Student: The target is the LPS export ABC transporter periplasmic protein LptC from a Flavobacteriales bacterium.

Target sequence: MKYIIPLLAVVIMVSGCSNNYVLKQSTINEYQLSFEDINGIQFYNSHDIVLTNYEEVKSDKSTSKGNLNVNFDKQVDQVIIKANTKGRIIKDLGENKYAVSFEPDNTKQLVFGRRAKDDVFHLQAIEWKNGRGKVQYGDKVYFTHAGADECSLRFNLNRRFKENRKTHVAKGNKVK

Starting minibinder: DEEEKARKELKKLMKELVKKAQKAVDEGNIDDFDDEAEEIGEEAEEKFTKAGLEEDADMFFQVLFILEDRLKEYRASL

In silico complex, binder last:
Amino acid sequence: MKYIIPLLAVVIMVSGCSNNYVLKQSTINEYQLSFEDINGIQFYNSHDIVLTNYEEVKSDKSTSKGNLNVNFDKQVDQVIIKANTKGRIIKDLGENKYAVSFEPDNTKQLVFGRRAKDDVFHLQAIEWKNGRGKVQYGDKVYFTHAGADECSLRFNLNRRFKENRKTHVAKGNKVK
Amino acid sequence: DEEEKARKELKKLMKELVKKAQKAVDEGNIDDFDDEAEEIGEEAEEKFTKAGLEEDADMFFQVLFILEDRLKEYRASL
């Protein structure tokens, strides 16, 4: 009997290493996470988020009857949020959407919303074209790289959440 | 060389896209643009992806977003 316990402990140790979660609505429901709980969790983006705006070359050509003139030059405004950047859910936007901040300036935020297909919260945009999204970031509009809609939020769930919680809840990993 | 050929095709698709948007405004038939833009966008995505021109593709789709916004503004001004 004593010699079996070490083997079981090894199995338990391997099982206990699976603390990484992706934010899903089912996770919120299972652990009965309030917004206060979620606001206290340290999140990480699963993929790079690259926001770009290729500045339009200003044209002196006036438009008299809806004449369209689009001309771009090499000036680029870009924001890069590398994979595994620390993020905070700072506002519940309703409709299964959250505002997420990856910078100290909370006016610079991105929206993550539940995708019904997999129940996972993914980066949202005002509009998507071929996997590229139009987003507001601070006071400017940017466009994402292709595939940015696959970005999700990762986090570690405290063991206390797993063991015996009907309510909340650890406060999450502290951001400091 | 293959990259340069793909960039020339990009420029062609870009000019075609702007031309179709202008035609939609001139004829007052903005609704046809969405279908035509989707077709051009699919062609561009295929060609740019195969050539590894991801930044050029991203810029092309930004042009699509801008053209769509300008057509919406034109429609709202009528």

All structures and changes in binding here are predictions, not measurements.

Round 1 makes A57H/D58Y/R70K in the binder's third helix. What happens?

Tutor: Beforehand, A57 grazes target R132 and D58 forms a salt bridge with it, while R70 pairs with target E56, touches L68 and hydrogen-bonds to the N69 backbone. The variant ranks far worse, and the model cannot place it reliably. Losing the aspartate's charge or adding bulky rings may be responsible, but the effects cannot be separated.

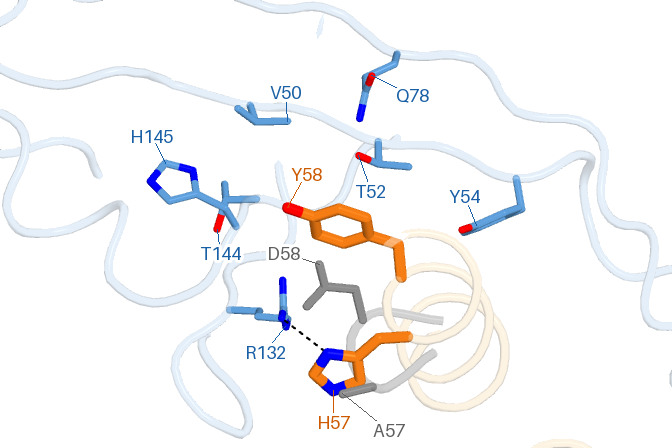
Binder D58Y and A57H near target Y54, R132 and H145, with old side chains gray, new ones orange and target residues blue. Only one of the repeated predictions is pictured each time, with dashes for its possible hydrogen bonds; the text follows the consensus of the predictions, so the two can differ.

Student: Round 2 tries I66M/K72N on the same helix. What do those positions touch?

Tutor: Very little: I66 brushes target V70, and K72 brushes target E127. The pair is predicted to be neutral, so the starting design stays. M66 reaches target F72 and binder V18 meets target V70, but N72 has no stable partner and binder R70 loses its backbone hydrogen bond. The gains and losses may cancel.

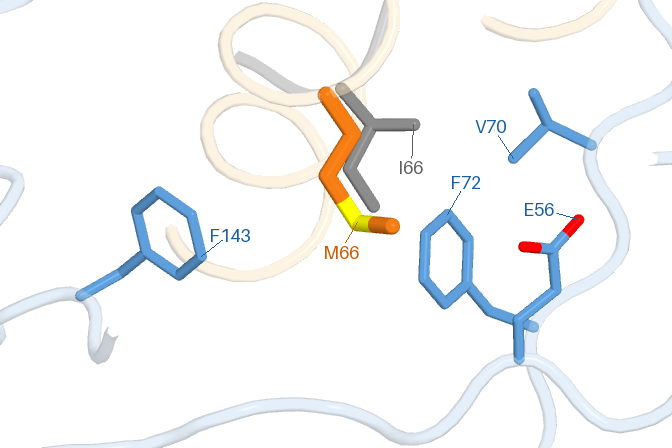
Binder I66M beside target V70, F72 and F143.

Student: And Q22N/A57Q/L64F in round 3?

Tutor: Q22, in helix 1, lies against target N67 and hydrogen-bonds to the L68 backbone. A57 skims target R132, and L64 rests on target K129. By the model, this design is far less likely to bind, and no dependable complex emerges. Asparagine might be too short for that hydrogen bond, or phenylalanine too bulky beside K129.

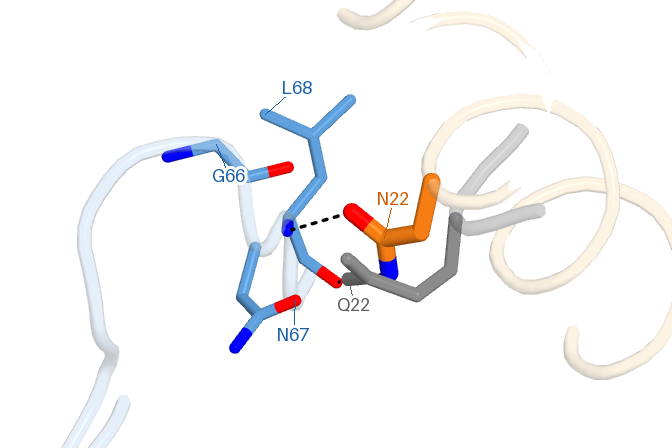
Binder Q22N beside target G66, N67 and L68.

Student: What about round 4, E45W/F61Y?

Tutor: E45, in helix 2, makes a salt bridge with target R132, and F61, in helix 3, covers target N130 and R132. The result ranks worse. Y61 adds a hydrogen bond to N130 and contact with target K129, but W45 only grazes the surface. The lost charge pair may outweigh those additions.

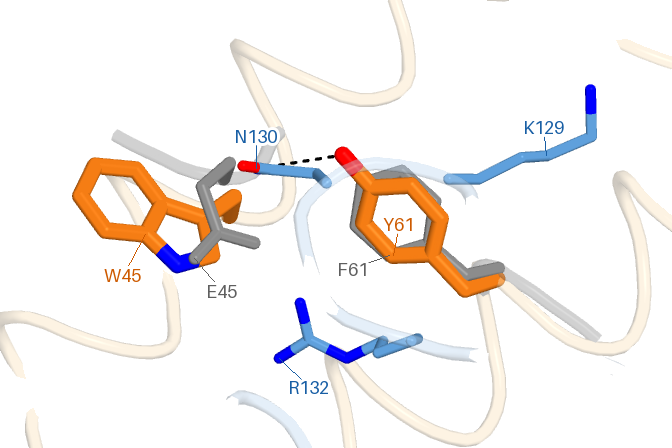
Binder F61Y and E45W with target K129, N130 and R132.

Student: Round 5 brings D58L/Q62A. How does it fare?

Tutor: D58 pairs with target R132. Q62, a helical turn along, touches target N53, Y54 and F143, hydrogen-bonding to N53 and the Y54 backbone. The change is predicted to be beneficial and becomes the running best. L58 lies against target T52, Y54 and R132, while A62 still meets Y54 and F143. Binder M59 gains a backbone hydrogen bond with Y54, though binder V25 leaves target G66. Alanine may let the helix settle against the aromatic rings, but leucine could also contribute.

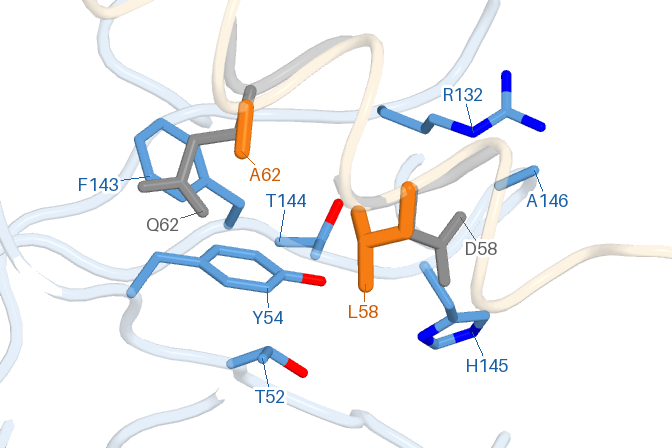
Binder Q62A and D58L among target T52, Y54, R132 and F143.

Student: From that design, what does L58E/F61H do in round 6?

Tutor: L58 has the contacts just described, and F61 sits on target N130 and R132. The variant ranks worse. H61 keeps both partners, but E58 makes only glancing contacts, with no salt bridge to R132. Nonpolar packing seems to be surrendered for little in return.

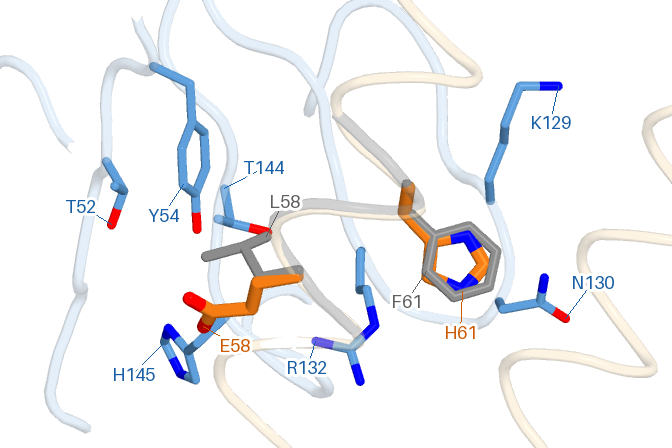
Binder L58E and F61H near target Y54, N130 and R132.

Student: How about L58F/Y74N in round 7?

Tutor: L58 again starts against target T52, Y54 and R132, while Y74, late in helix 3, has no lasting contact. The pair is predicted to be strongly deleterious, leaving the binder's placement uncertain. Together with tyrosine in round 1, this suggests that position 58 lacks room for an aromatic ring, though neither substitution appears alone.

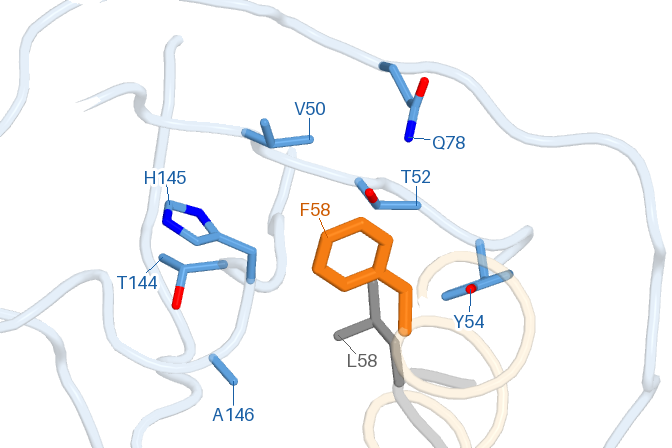
Binder L58F near target T52, Y54 and H145.

Student: Round 8 is E45D/F61L. What follows?

Tutor: Both original residues engage target R132, E45 through charge and F61 through packing that extends to target N130. The model makes this design less likely to bind. D45 keeps the salt bridge and touches N130, L61 trades N130 for target K129, and binder V25 and Y74 reach target G66. These contacts do not readily explain the decline.

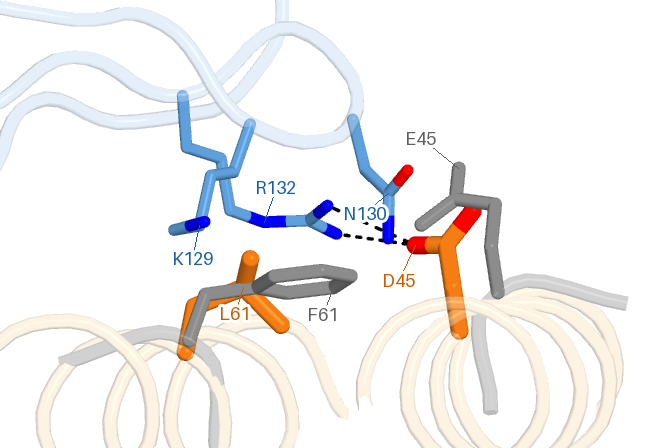
Binder F61L and E45D beside target K129, N130 and R132.

Student: What comes of E54M/A62T/L67M in round 9?

Tutor: All three are in helix 3. E54 pairs with target R132 and hydrogen-bonds to the A146 backbone, A62 meets target Y54 and F143, and L67 touches target V70. This ranks far worse, with no trustworthy bound arrangement. Removing the acid or crowding position 62 with a branched side chain are both plausible causes.

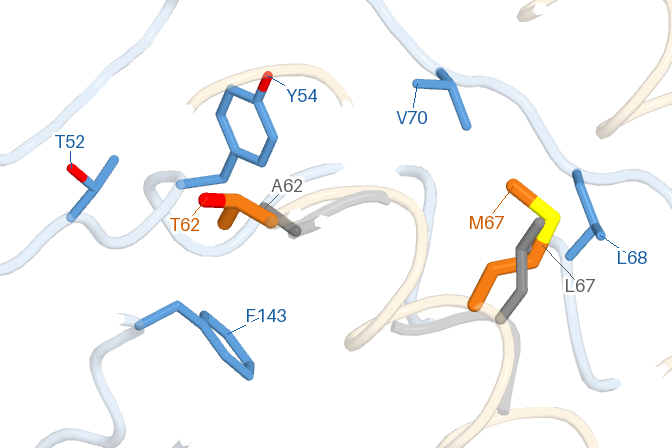
Binder A62T and L67M with target Y54, V70 and F143.

Student: And round 10, E54K/A62H?

Tutor: E54 starts with those same links to target R132 and A146, and A62 faces the two aromatic rings. Binding is far less likely by the model, which finds no convincing placement. Lysine may be repelled by R132, and histidine may fit poorly in alanine's space.

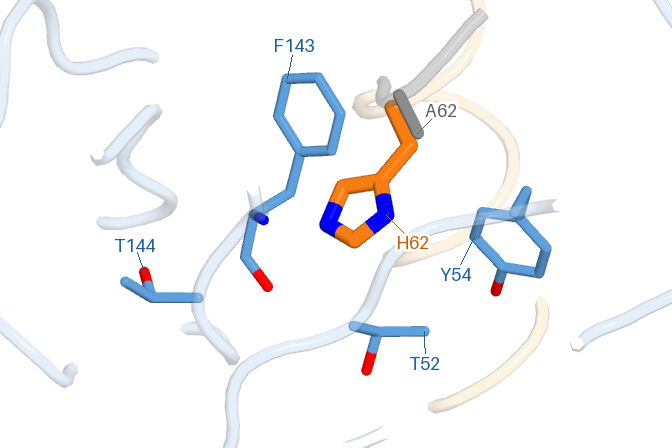
Binder A62H among target T52, Y54, F143 and T144.

Student: Round 11 uses E54K/E68R. What do the charge reversals do?

Tutor: E54 pairs with target R132, while E68 pairs with target K129 but sits near the negative target E127. The combination is predicted to be strongly deleterious. R68 now pairs with E127 but faces positive K129, exchanging one repulsion for another. K54 finds no stable partner, and binder L58 loses R132. This suggests that an acid near R132 matters in this part of helix 3.

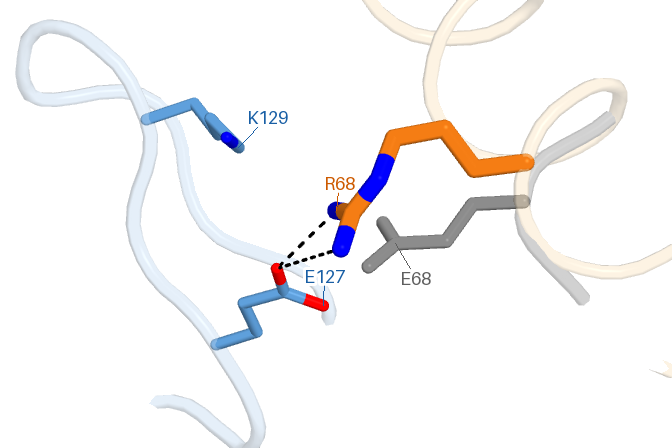
Binder E68R beside target E127 and K129.

Student: What happens with L58D/M59H/F61I in round 12?

Tutor: L58 contacts target T52, Y54 and R132. M59 lies on target Y54 and F72, with a backbone hydrogen bond to Y54, and F61 covers target N130 and R132. The trio ranks better and becomes the running best.

D58 restores its R132 salt bridge, touches target H145 and hydrogen-bonds to the A146 backbone. H59 keeps both aromatic neighbors and bonds to the F72 backbone, while I61 spans target K129, N130 and R132. Binder V25, I66 and L71 also gain packing. Aspartate may fit better now that position 62 is alanine, but no single substitution can take the credit.

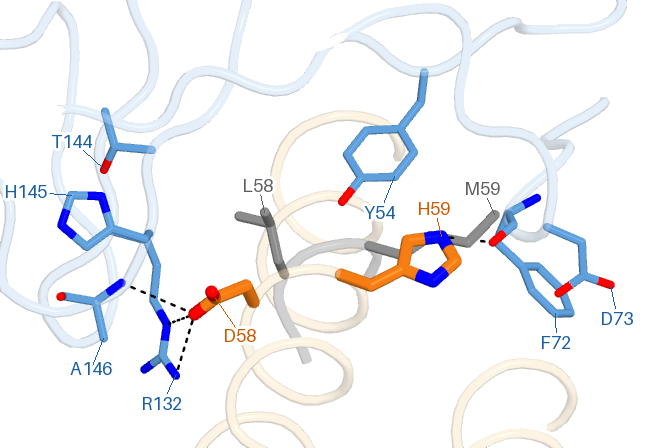
Binder L58D and M59H with target Y54, F72, R132 and A146.

Student: On that background, how does round 13, Q22W/E54L, fare?

Tutor: Q22 hydrogen-bonds to the target backbone at G66 and L68, and E54 now only skims target R132 and A146. The ranking is about the same, so neither substitution is kept. W22 rests on target K65 and L68, and binder D26 pairs with K65, perhaps offsetting packing lost by binder V25 and Y74. L54 just brushes R132. The acid at 54 seems dispensable once D58 takes over its partners.

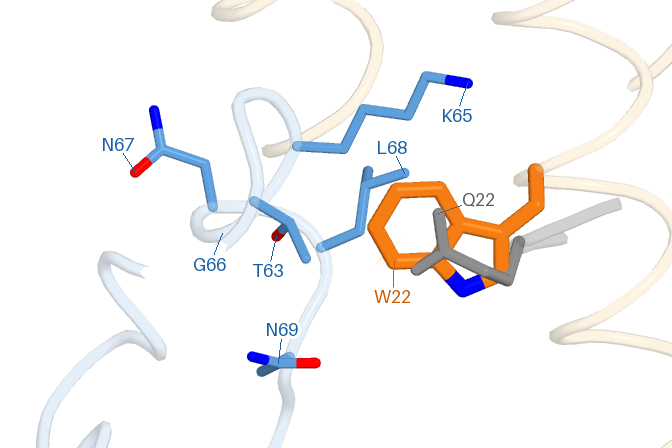
Binder Q22W near target K65, G66 and L68.

Student: Round 14 makes A62V/F65L/E73D. What is the effect?

Tutor: A62 meets target Y54 and F143, and E73 touches target T63. F65 nestles among target strand residues E127, W128, K129, R132, G133, K134 and F143. The set is predicted to be deleterious. The binder shifts, V62 contacts target T52 instead, L65 retains only K129, R132 and F143, and D73 loses steady contact. Leucine probably cannot fill the ring's space, and valine may displace the helix.

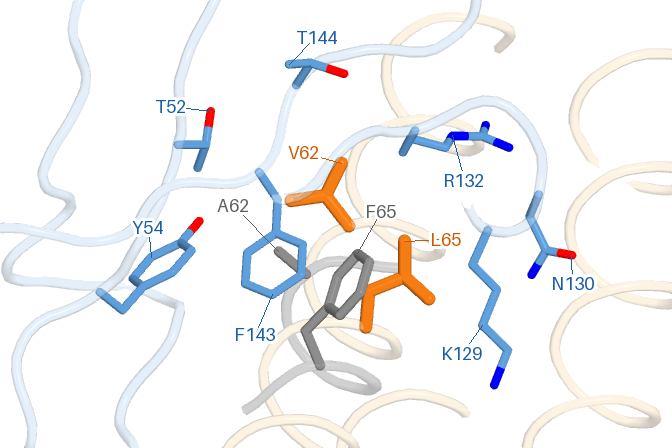
Binder F65L and A62V near target T52, K129, R132 and F143.

Student: And M14E/E42Q/L67I in round 15?

Tutor: M14, in helix 1, touches target F72. E42, in helix 2, grazes target N130, and L67 rests on target V70. The predicted effect is neutral, leaving the running best unchanged. E14 approaches the like-charged target D73, Q42 still grazes N130, and I67 moves onto F72. Isoleucine may make up for the lost methionine contact.

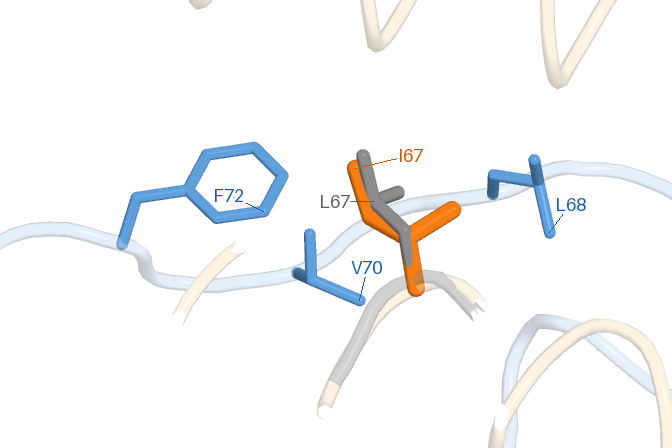
Binder L67I beside target L68, V70 and F72.

Student: What does round 16, E45D/L64V, give?

Tutor: E45 touches target N130 and pairs with R132, while L64 now scarcely reaches target K129. By the model, this design is more likely to bind, and it becomes the running best. D45 keeps the salt bridge, V64 sits against K129, and binder V18 gains target V70, although binder S77 loses target S64. Shorter side chains may allow a closer fit. Since E45D also appears in round 8, its companions or background evidently matter.

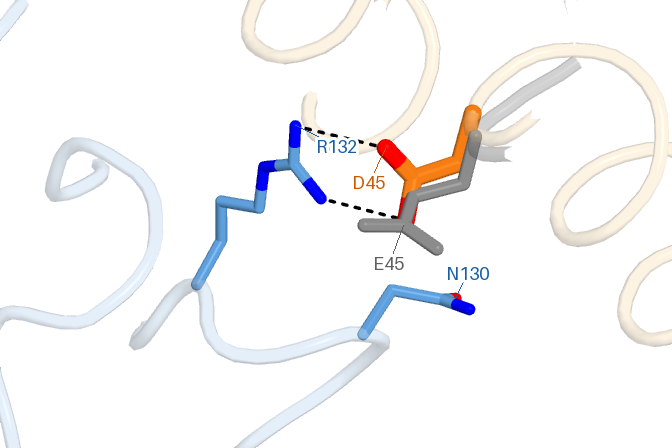
Binder E45D beside target N130 and R132.

Student: How does D56W/I61H do in round 17?

Tutor: D56, in helix 3, forms a salt bridge with target K74, and I61 spans target K129, N130 and R132. The variant ranks worse. H61 hydrogen-bonds to N130 and R132, but W56 has no lasting partner and binder V64 loses K129. The new bonds apparently do not repay the lost charge pair and packing.

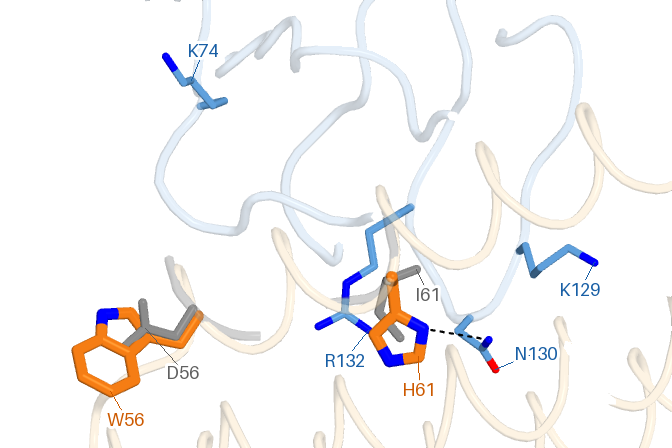
Binder I61H and D56W with target K74, K129, N130 and R132.

Student: And round 18, M14I/V18T/E54Q?

Tutor: Here M14 has no consistent contact, its helix 1 neighbor V18 touches target V70, and E54 skims target R132. The set is predicted to be neutral and is not kept. I14 gains target F72, while T18 and Q54 make only faint contacts. Binder E38 pairs with target K129, and binder D45 hydrogen-bonds to target N130. These gains may balance the lost valine packing.

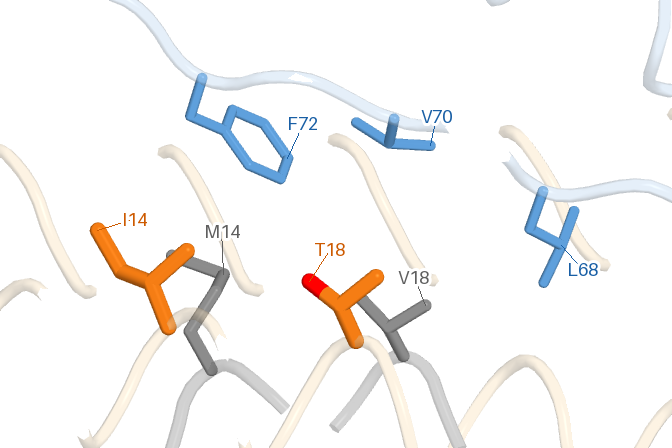
Binder V18T and M14I near target L68, V70 and F72.

Student: Which design is best overall?

Tutor: The one from round 16, which ranks far better than the start. It carries E45D/M59H/F61I/Q62A/L64V, with position 58 back at aspartate.

Its sequence is: DEEEKARKELKKLMKELVKKAQKAVDEGNIDDFDDEAEEIGEEADEKFTKAGLEEDADHFIAVVFILEDRLKEYRASL

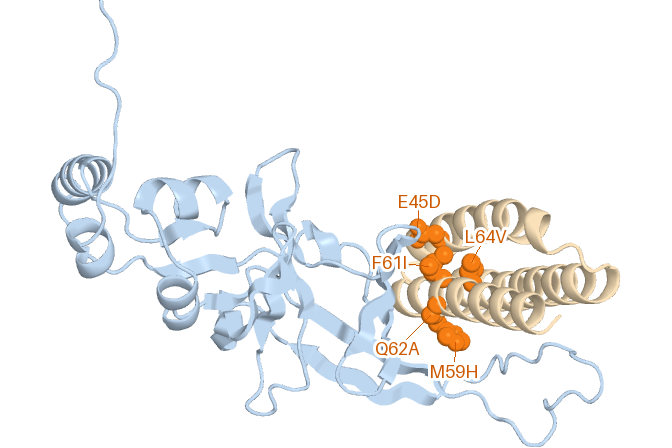
The whole final complex, with the target pale blue, the binder pale orange and side chains that differ from the start as orange spheres.

Student: So what does this target want from a binder?

Tutor: The predictions favor an interface carried by helix 3, with aromatic F65 against the target's strands and small A62 against target Y54 and F143. They favor H59 beside target Y54, compact nonpolar I61 and V64 along target K129, and aliphatic residues at binder 18 and 67 near target V70.

Around that core, the favored design matches charges. Binder D45 and D58 meet target R132, binder D56, E68 and D69 meet target K74, K129 and K134 respectively, and binder R70 meets target E56.

On the binder, the predictions disfavor aromatic rings at 58, threonine, valine or histidine at 62, histidine or tyrosine at 61, lysine at 54, and tryptophan in place of a paired acid. Because the substitutions come in groups, each of these preferences remains an inference.